The target is reactive intermediate deaminase TdcF: MAQVIPVDLPDLGQPFSWATRAAGMTFTAQGPVRGDGTIETGSIEAQARLTFENLRRTLAAGGLRLHDVAQVLIYLTEDEDMRAVDRVYRTFFDAPYPNRSTVVVKALVVPGMRIEIVAYAAACDAPARATTNSPI

The starting antibody Fv, numbered sequentially along each chain, is: VH: QVQLVQSGAEVKKPGSSVKVSCKASGGDFSYHIISWVRQAPGQGLEWMGGIFSFFVTTNYAQKFQGRVTITADESTSTAYMELSSLRSEDTAVYYCARTTRKPSSGLALDIWGQGTMVTVSS VL: DIQMTQSPSTLSASVGDRVTITCRASQSIERYVAWYQQKPGKAPKLLIYKSKYLESGVPSRFSGSGSGTEFTLTISSLQPDDFATYYCQQALSYPLTFGGGTKVEIK

This is the structural model for those sequences.
């Protein structure tokens, strides 16, 4: 059963949690949401920066850091934004990089939003976890 | 066809409040931002704020922060703009308008209401 | 806030003239400019979004161009129906801001 991780991000009034934990993994989706619930709709650099900062804050609420991210899925509305997003991404992640997939979609739910991400993170496992399902 | 129909003209005294309605028909109300834009007589267009009712999130122009409240009722597909502490400078036509969802269009406003004249006089 | 400076404020022209209206943003808005037409007593009408794309039902004599900070709206051959006030708007970010308008009048 997935556990909800409490995160200091606003309640947007929709049926989702900012982060959940199950089977040693943390699941989160992030966008350029400000602390007051409004959306950063400016440049793609500004949107991406806020999105990855929200990821950092969400992971920290669950006791994790950005280098604990195993995979990032990046959804863009403009193929022209890929280079700028990559420049911002490199200010948040260092080698060895997580797995990553980037796609361009027709639209995101919020008008003016140009990026959304899904991230999966895991704490560095002790080798003993390979023989049991119990966290230690 | 998508239409935005606004409430009728109002005459108000300084210091009072006004609440203008904007009813949407023919579309997905909650998937558009409804913005409020005003135009004083003989003047240009001034954005006041907007609401995205899907997340119930609002943005306000700093000039109006604290005096304007924008709300929405999804069950009636109606947005509301309430402006308090009215002054004579608030005499204007108030428009509602929705953000287009055409790909890569940003925050362009594709459908406008007919406008509501608000006159503030002693 | 991104200021939009529109010129000229008033333009006198005859039917058939080529009309060009200019808009300048105080910082880059990429291609996120919209253009509106407003006739007296009426709401604004969207003509162009993302600098160059015509809204459905807008005549092909209207065209737009520009990116970054400089943008133009062109009417290739002015028609009687085109005498109106035109506004640019930056559509990149909040707060949304408009140019001061260009009134196109009969010469």
């Amino acid at each position: 059963m997935a556990q909800v991780i409490p995160v200091d991000l606003p309640d947007l009034g929709q049926p989702f949690s900012w982060a959940t934990r199950a089977a040693g993994m943390t699941f989160t989706a992030q966008g350029p949401v400000r602390g007051d619930g409004t959306i950063e709709t400016g440049s793609i650099e500004a949107q991406a920066r806020l999105t990855f900062e929200n990821l950092r804050r969400t992971l920290a609420a669950g006791g994790l850091r950005l280098h604990d991210v195993a995979q990032v899925l990046i959804y863009l509305t403009e193929d022209e934004d890929m280079r700028a997003v990559d420049r911002v991404y490199r200010t948040f992640f260092d080698a060895p990089y997580p797995n990553r997939s980037t796609v361009v979609v027709k639209a995101l739910v919020v008008p003016g939003m140009r990026i959304e991400i899904v991230a999966y993170a895991a704490a560095c496992d002790a080798p003993a976890r390979a023989t049991t399902n119990s966290p230690i | 066809q998508v239409q935005l129909v606004q409430s009728g003209a109002e005459v108000k005294k300084p210091g009072s409040s006004v609440k203008v309605s904007c009813k949407a028909s023919g579309g997905d109300f909650s998937y558009h931002i409804i913005s409020w834009v005003r135009q004083a007589p003989g003047q240009g267009l001034e954005w006041m704020g907007g609401i995205f009712s899907f997340f119930v999130t609002t943005n306000y122009a700093q000039k109006f922060q604290g005096r304007v409240t924008i709300t929405a009722d999804e069950s009636t597909s109606t947005a509301y703009m309430e402006l308090s502490s009215l002054r004579s400078e608030d005499t204007a036509v108030y428009y509602c308008a929705r953000t287009t969802r055409k790909p890569s269009s940003g925050l362009a406003l594709d459908i406008w209401g007919q406008g509501t004249m608000v006159t503030v006089s002693s | 806030d991104i200021q939009m400076t529109q010129s000229p404020s008033t333009l006198s022209a005859s039917v058939g003239d080529r009309v060009t209206i200019t808009c300048r943003a105080s910082q880059s808005i990429e291609r996120y400019v919209a253009w509106y037409q407003q006739k007296p007593g009426k709401a604004p009408k969207l003509l162009i979004y993302k600098s160059k794309y015509l809204e459905s039902g807008v005549p092909s004599r209207f065209s737009g161009s520009g990116s970054g900070t400089e943008f133009t709206l062109t009417i290739s051959s002015l028609q009687p129906d085109d005498f109106a006030t035109y506004y640019c708007q930056q559509a990149l970010s909040y707060p949304l801001t408009f140019g001061g308008g260009t009134k196109v009048e009969i010469k």

Every structure and outcome described here is computed, and none comes from a measurement.

The first candidate combines heavy-chain F55L with light-chain L92N, and its predicted affinity turns out lower. In the starting design, heavy-chain F55 rests against target L12, Q14 and V110, while light-chain L92 lies on target G42. Both swaps reduce the nonpolar surface available for packing, which may explain the loss. However, the candidate cannot be placed reliably on the target, so neither swap can be singled out.

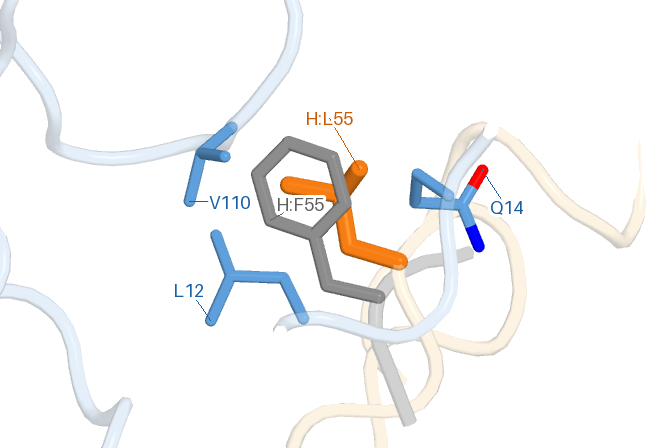
Heavy-chain F55L is shown near target L12, Q14 and V110, with the old side chain in gray, the new one in orange and target residues in blue. Throughout, dashed lines are the polar contacts of just the one model drawn; a bond that most other predictions lack is treated as absent in the text.

For this binder, heavy-chain R101Q is predicted to hinder binding. The arginine reaches from CDR-H3 to hydrogen-bond with the backbone of target L108 and V109, whereas the shorter glutamine only grazes target A107. Heavy-chain Y31 gains packing on target V109, but that apparently does not make up for the lost bonds.

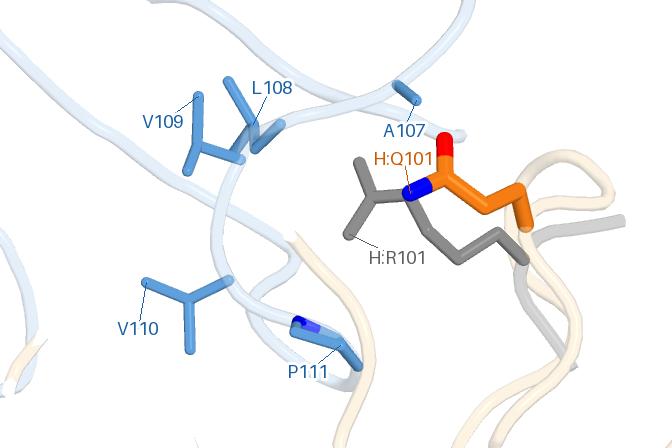
Heavy-chain R101Q is shown beside the target stretch from A107 to P111.

Against the best design so far, still the starting one, light-chain E30W is expected to lose heavily on binding. This CDR-L1 glutamate forms a salt bridge with target R114, although it also sits near the like charge of target D81. Tryptophan removes both attraction and repulsion and adds considerable bulk. No dependable bound structure emerges, so the lost salt bridge and crowding are only possible causes.

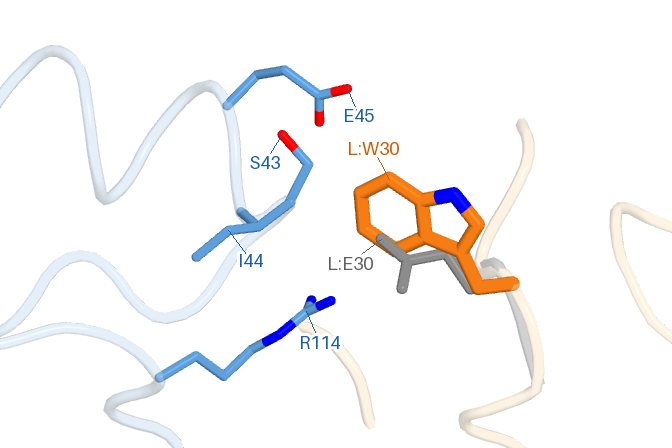
Light-chain E30W is overlaid on the earlier design's pose, near target S43, I44, E45 and R114.

Modelled affinity following heavy-chain S104G and light-chain L92N comes out lower. Heavy-chain S104 in CDR-H3 hydrogen-bonds to target E78, and glycine still does so through its backbone. Light-chain N92 sits on target G42, as the leucine does. Such similar contacts leave the decline unexplained. Both candidates containing L92N fare worse, but each carries another swap that could be responsible.

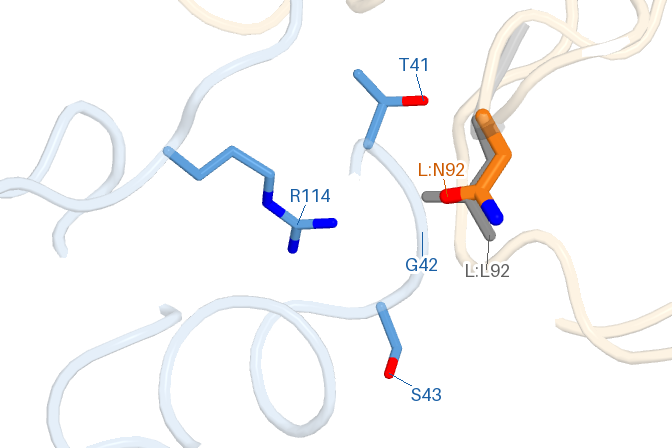
Light-chain L92N is shown with target T41, G42, S43 and R114.

On its own, light-chain L92V is computed to be roughly binding-neutral. Valine preserves this CDR-L3 position's packing on target G42, and its backbone forms a hydrogen bond to target T41. Elsewhere, heavy-chain R101 settles against target V109 and heavy-chain L107 against target T41. A smaller nonpolar residue seems acceptable here, but the added contacts bring no clear benefit and the swap is not kept.

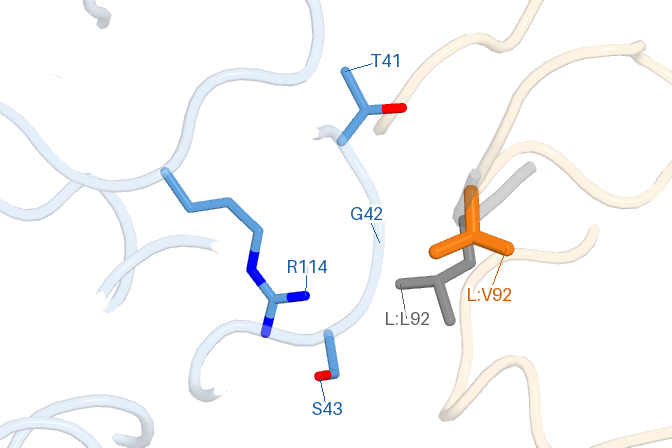
Light-chain L92V appears alongside target T41, G42, S43 and R114.

A candidate with heavy-chain F55M and S104N is predicted to tie on binding with the best design so far. Methionine, long and flexible, covers target L12, Q14 and V110 just as phenylalanine does, which suggests that an aromatic ring is not essential there. Asparagine stays against target E78 but gives up the serine's hydrogen bond. Neither swap is carried forward.

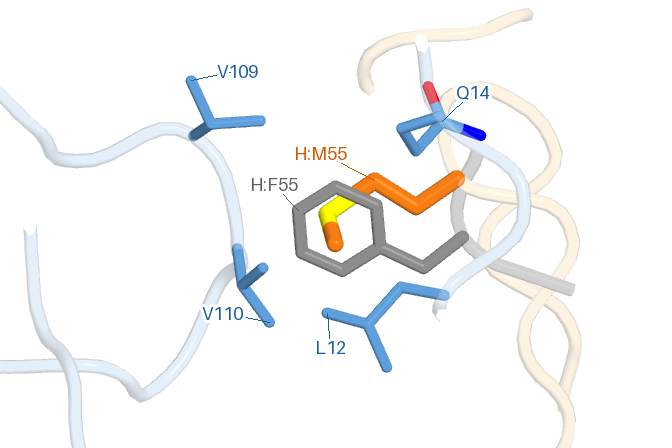
Heavy-chain F55M is shown with target L12, Q14, V109 and V110.

With heavy-chain I33N and L107I, computed affinity turns out far lower. Before the swaps, I33 in CDR-H1 presses on target P111, while L107 in CDR-H3 only brushes target T41, P111 and G112. A polar amide is a poor partner for a proline ring, and isoleucine's branching near the backbone could disturb CDR-H3. Either might matter, but there is no trustworthy model of this complex to distinguish them.

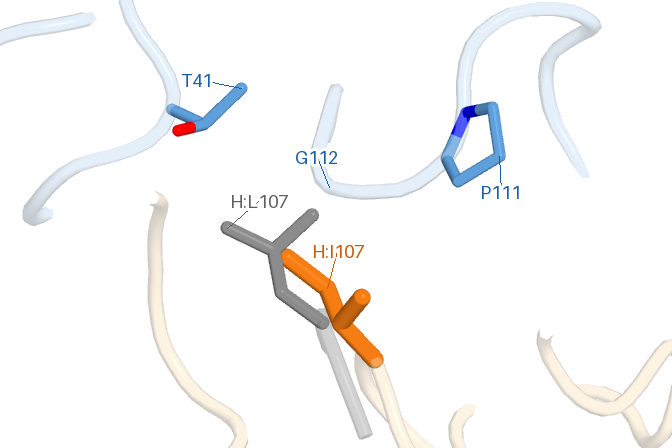
Heavy-chain L107I is shown near target T41, P111 and G112.

Together, light-chain K50S and Y94W are modelled as about neutral for binding. Serine loses the salt bridge that K50 makes from CDR-L2 to target E78, but light-chain R31 picks up that acidic partner and may compensate. In CDR-L3, the tyrosine's packing on target T41 gives way to glancing contact between tryptophan and target I39 and T41, so the larger ring achieves no closer fit. The starting design stays.

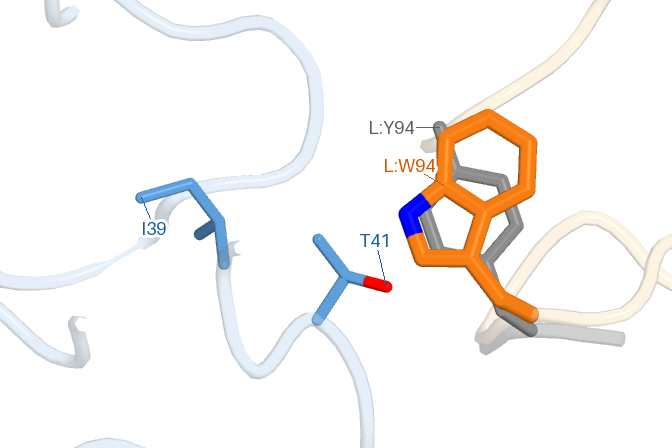
Light-chain Y94W is shown beside target I39 and T41.

Compared with the best design so far, heavy-chain R101M is predicted to lose on binding by a wide margin. Methionine retains a long side chain but cannot donate arginine's hydrogen bonds to the backbone of target L108 and V109, and the candidate's position on the target is uncertain. Since glutamine also falls short, this site probably needs reach and a charged, hydrogen-bonding tip together.

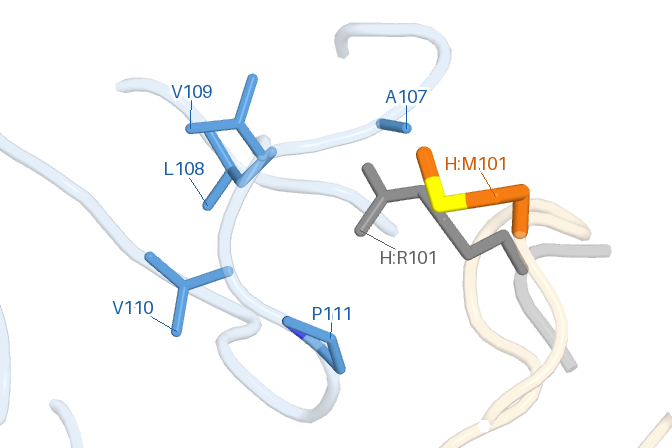
Heavy-chain R101M is shown with target A107, L108, V109, V110 and P111.

Predicted affinity following heavy-chain T58P turns out higher. Threonine and proline alike only skim target T38, so direct contact does not explain the gain. Elsewhere, heavy-chain Y31 takes over from heavy-chain F54 in packing on target V109. Proline restricts the backbone and might alter how CDR-H2 sits. This candidate becomes the best design so far, and the next builds on it.

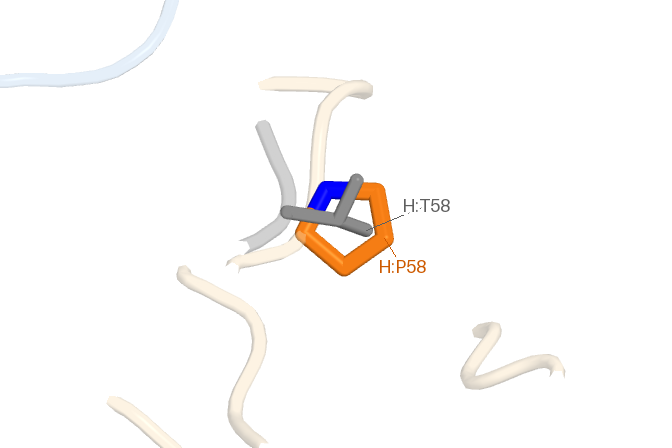
Heavy-chain T58P is shown with no target residue close enough to draw.

For this updated binder, heavy-chain F54A is expected to be essentially binding-neutral. Alanine loses the ring's packing on target Q14 but retains the backbone hydrogen bond to that residue. Trimming to alanine is a useful test of what a side chain contributes, and here the ring seems to add little. The swap is not adopted.

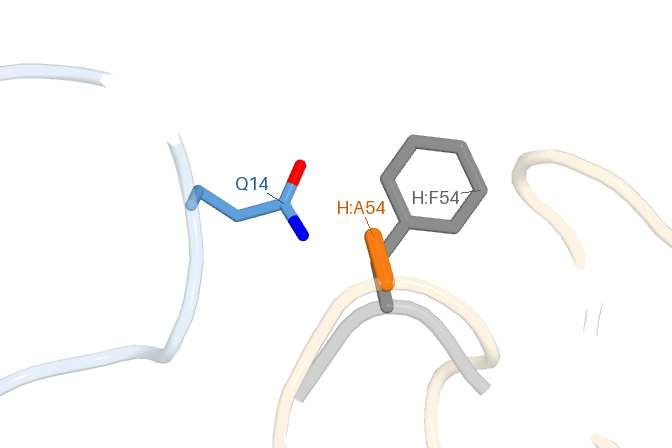
Heavy-chain F54A is shown next to target Q14.

Against the best design so far, heavy-chain F54Y with light-chain R31T roughly ties on modelled binding. Tyrosine keeps the existing contacts with target Q14, adds a side-chain hydrogen bond to it and reaches target V109. Meanwhile, light-chain R31's salt bridge with target E80 disappears, and threonine finds no lasting partner. A gain and a loss may cancel, or both may be minor. Neither swap is retained.

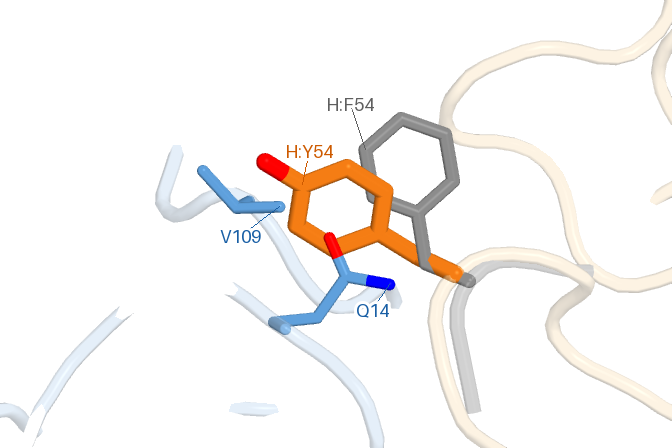
Heavy-chain F54Y is shown with target Q14 and V109.

After heavy-chain F54N and light-chain S93N, computed affinity is higher. Heavy-chain N54 keeps only the backbone hydrogen bond to target Q14, much like the earlier alanine. In CDR-L3, where serine hardly meets target T41 and G42, asparagine packs against both and hydrogen-bonds to T41 and the G42 backbone. An amide suits such an exposed polar loop and offers a plausible explanation, though neither swap is tested alone. Both join heavy-chain T58P in the best design so far.

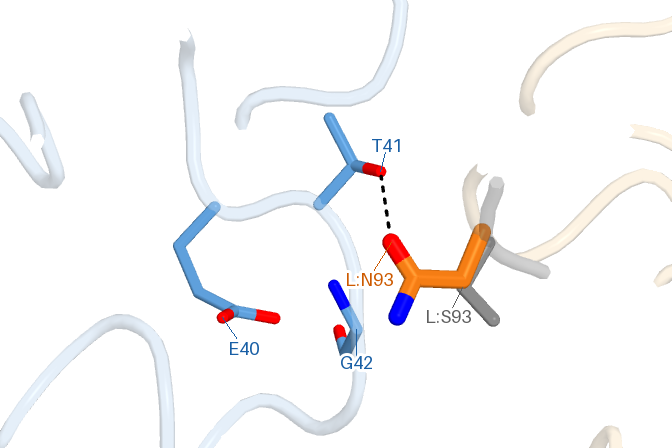
Light-chain S93N is shown beside target E40, T41 and G42.

The pairing of heavy-chain T57N and light-chain Y94M is predicted to make little difference to binding. In CDR-H2, asparagine lies against target G37 as threonine does. Light-chain Y94 is by now only in faint contact with target I39 and T41, and methionine likewise just grazes T41. The nearly unchanged contacts fit the outcome, and both swaps are left behind.

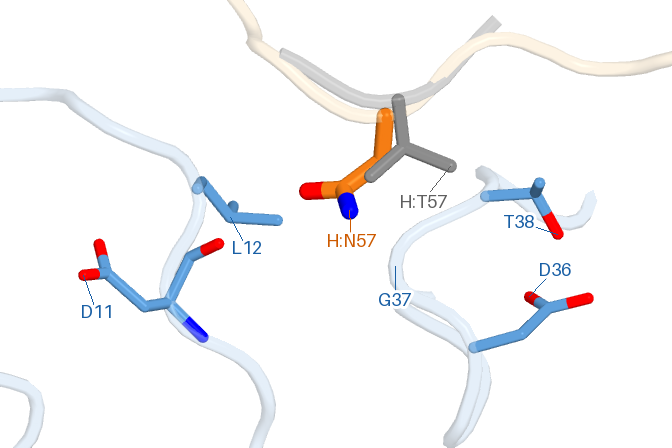
Heavy-chain T57N is shown among target D11, L12, D36, G37 and T38.

Against the best design so far, heavy-chain P58T with light-chain L92F is expected to win on binding. The restored threonine, like the proline, scarcely reaches target T38. Light-chain L92 rests on target G42 with a backbone hydrogen bond to T41, whereas phenylalanine spreads across target G42 and S43 and bonds backbone to backbone with G42. A flat ring may suit the surface that glycine leaves open.

Other contacts shift too. Heavy-chain F55 trades target I39 for V109, heavy-chain L107 gains target G112, heavy-chain N59 leaves target T38, and light-chain N93 loses its bond to the target G42 backbone. The gain belongs to the pair of swaps, and both are carried forward, even though this undoes a swap that helped earlier.

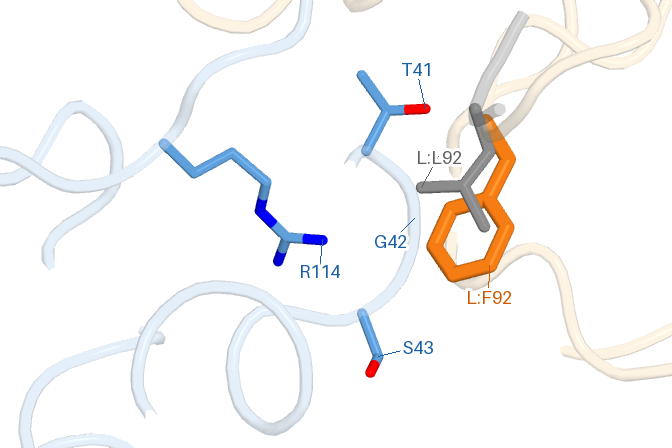
Light-chain L92F is shown with target T41, G42, S43 and R114.

Modelled affinity following heavy-chain L107M is about unchanged. Leucine packs against target P111 and G112, while methionine keeps G112 and exchanges P111 for T41. One nonpolar contact appears to substitute for another, and the leucine stays.

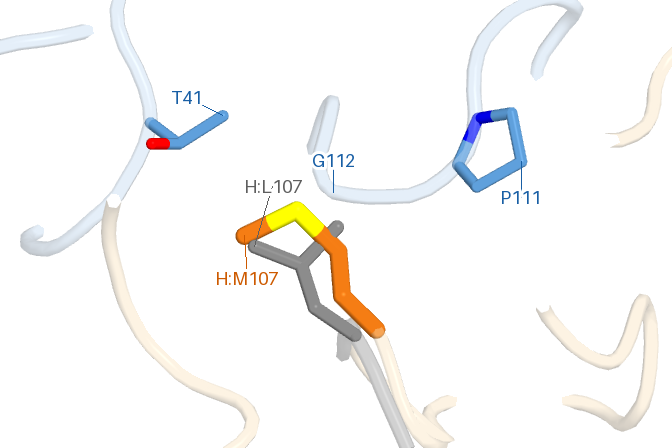
Heavy-chain L107M appears beside target T41, P111 and G112.

For this binder, heavy-chain Y31K with light-chain Y94S is predicted to hinder binding severely. Heavy-chain Y31 in CDR-H1 lies against target V109, but lysine merely brushes P111. Light-chain Y94, again packed on target T41 in the best design so far, becomes a serine that hardly reaches it. Heavy-chain R101 gains contact with target P111, yet heavy-chain F55, T99 and P103 lose their packing on target V109, P111 and K106, respectively. Removing both rings seems to loosen the wider interface, though their separate roles are unresolved. Neither swap is kept.

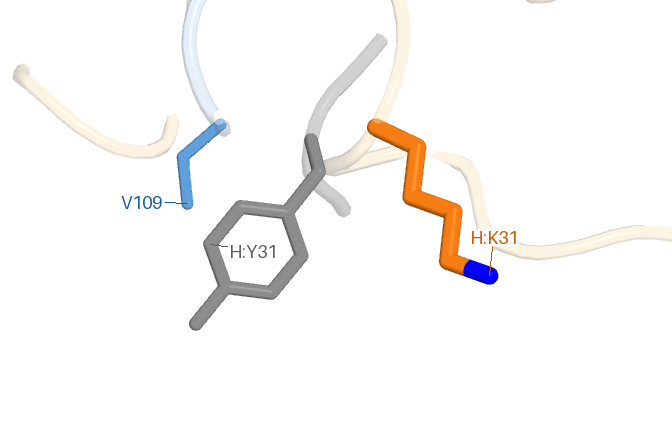
Heavy-chain Y31K is shown near target V109.

The best design overall carries heavy-chain F54N and light-chain L92F and S93N, and is predicted to bind far better than the starting antibody. Its sequence is: VH: QVQLVQSGAEVKKPGSSVKVSCKASGGDFSYHIISWVRQAPGQGLEWMGGIFSNFVTTNYAQKFQGRVTITADESTSTAYMELSSLRSEDTAVYYCARTTRKPSSGLALDIWGQGTMVTVSS VL: DIQMTQSPSTLSASVGDRVTITCRASQSIERYVAWYQQKPGKAPKLLIYKSKYLESGVPSRFSGSGSGTEFTLTISSLQPDDFATYYCQQAFNYPLTFGGGTKVEIK

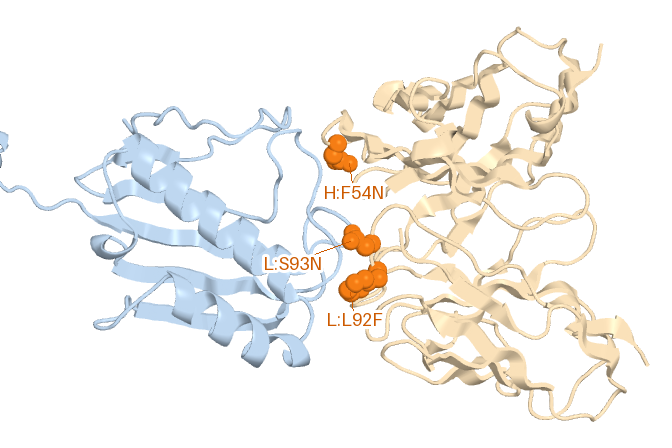
The whole final complex is shown with the target in pale blue, the binder in pale orange and the side chains that differ from the start as orange spheres.

The predictions favor a binder that covers the target loop from L108 to G112 with nonpolar side chains while hydrogen-bonding to its backbone. Heavy-chain Y31, I33, F52, F55, T99 and L107 supply the packing, and methionine appears tolerable at positions 55 and 107. Heavy-chain R101 supplies the backbone bonds and is best left as arginine. Heavy-chain position 54 holds target Q14 through its own backbone and seems not to need a large side chain.

At target T41 to S43, the favored arrangement is an amide flanked by aromatic rings, as in light-chain F92, N93 and Y94. The target's charged patch is met by complementary partners: light-chain E30 for target R114, light-chain R31 for target E80, and light-chain K50 and Y32 with heavy-chain S104 for target E78. Light-chain R31 and K50 each appear replaceable in the pairings tried.

The predictions argue most directly against replacing heavy-chain R101 or putting a bulky, uncharged ring at light-chain position 30. With less certainty, because the evidence comes from paired swaps, they also disfavor asparagine at heavy-chain position 33 or light-chain position 92, and the joint loss of the heavy-chain Y31 and light-chain Y94 rings.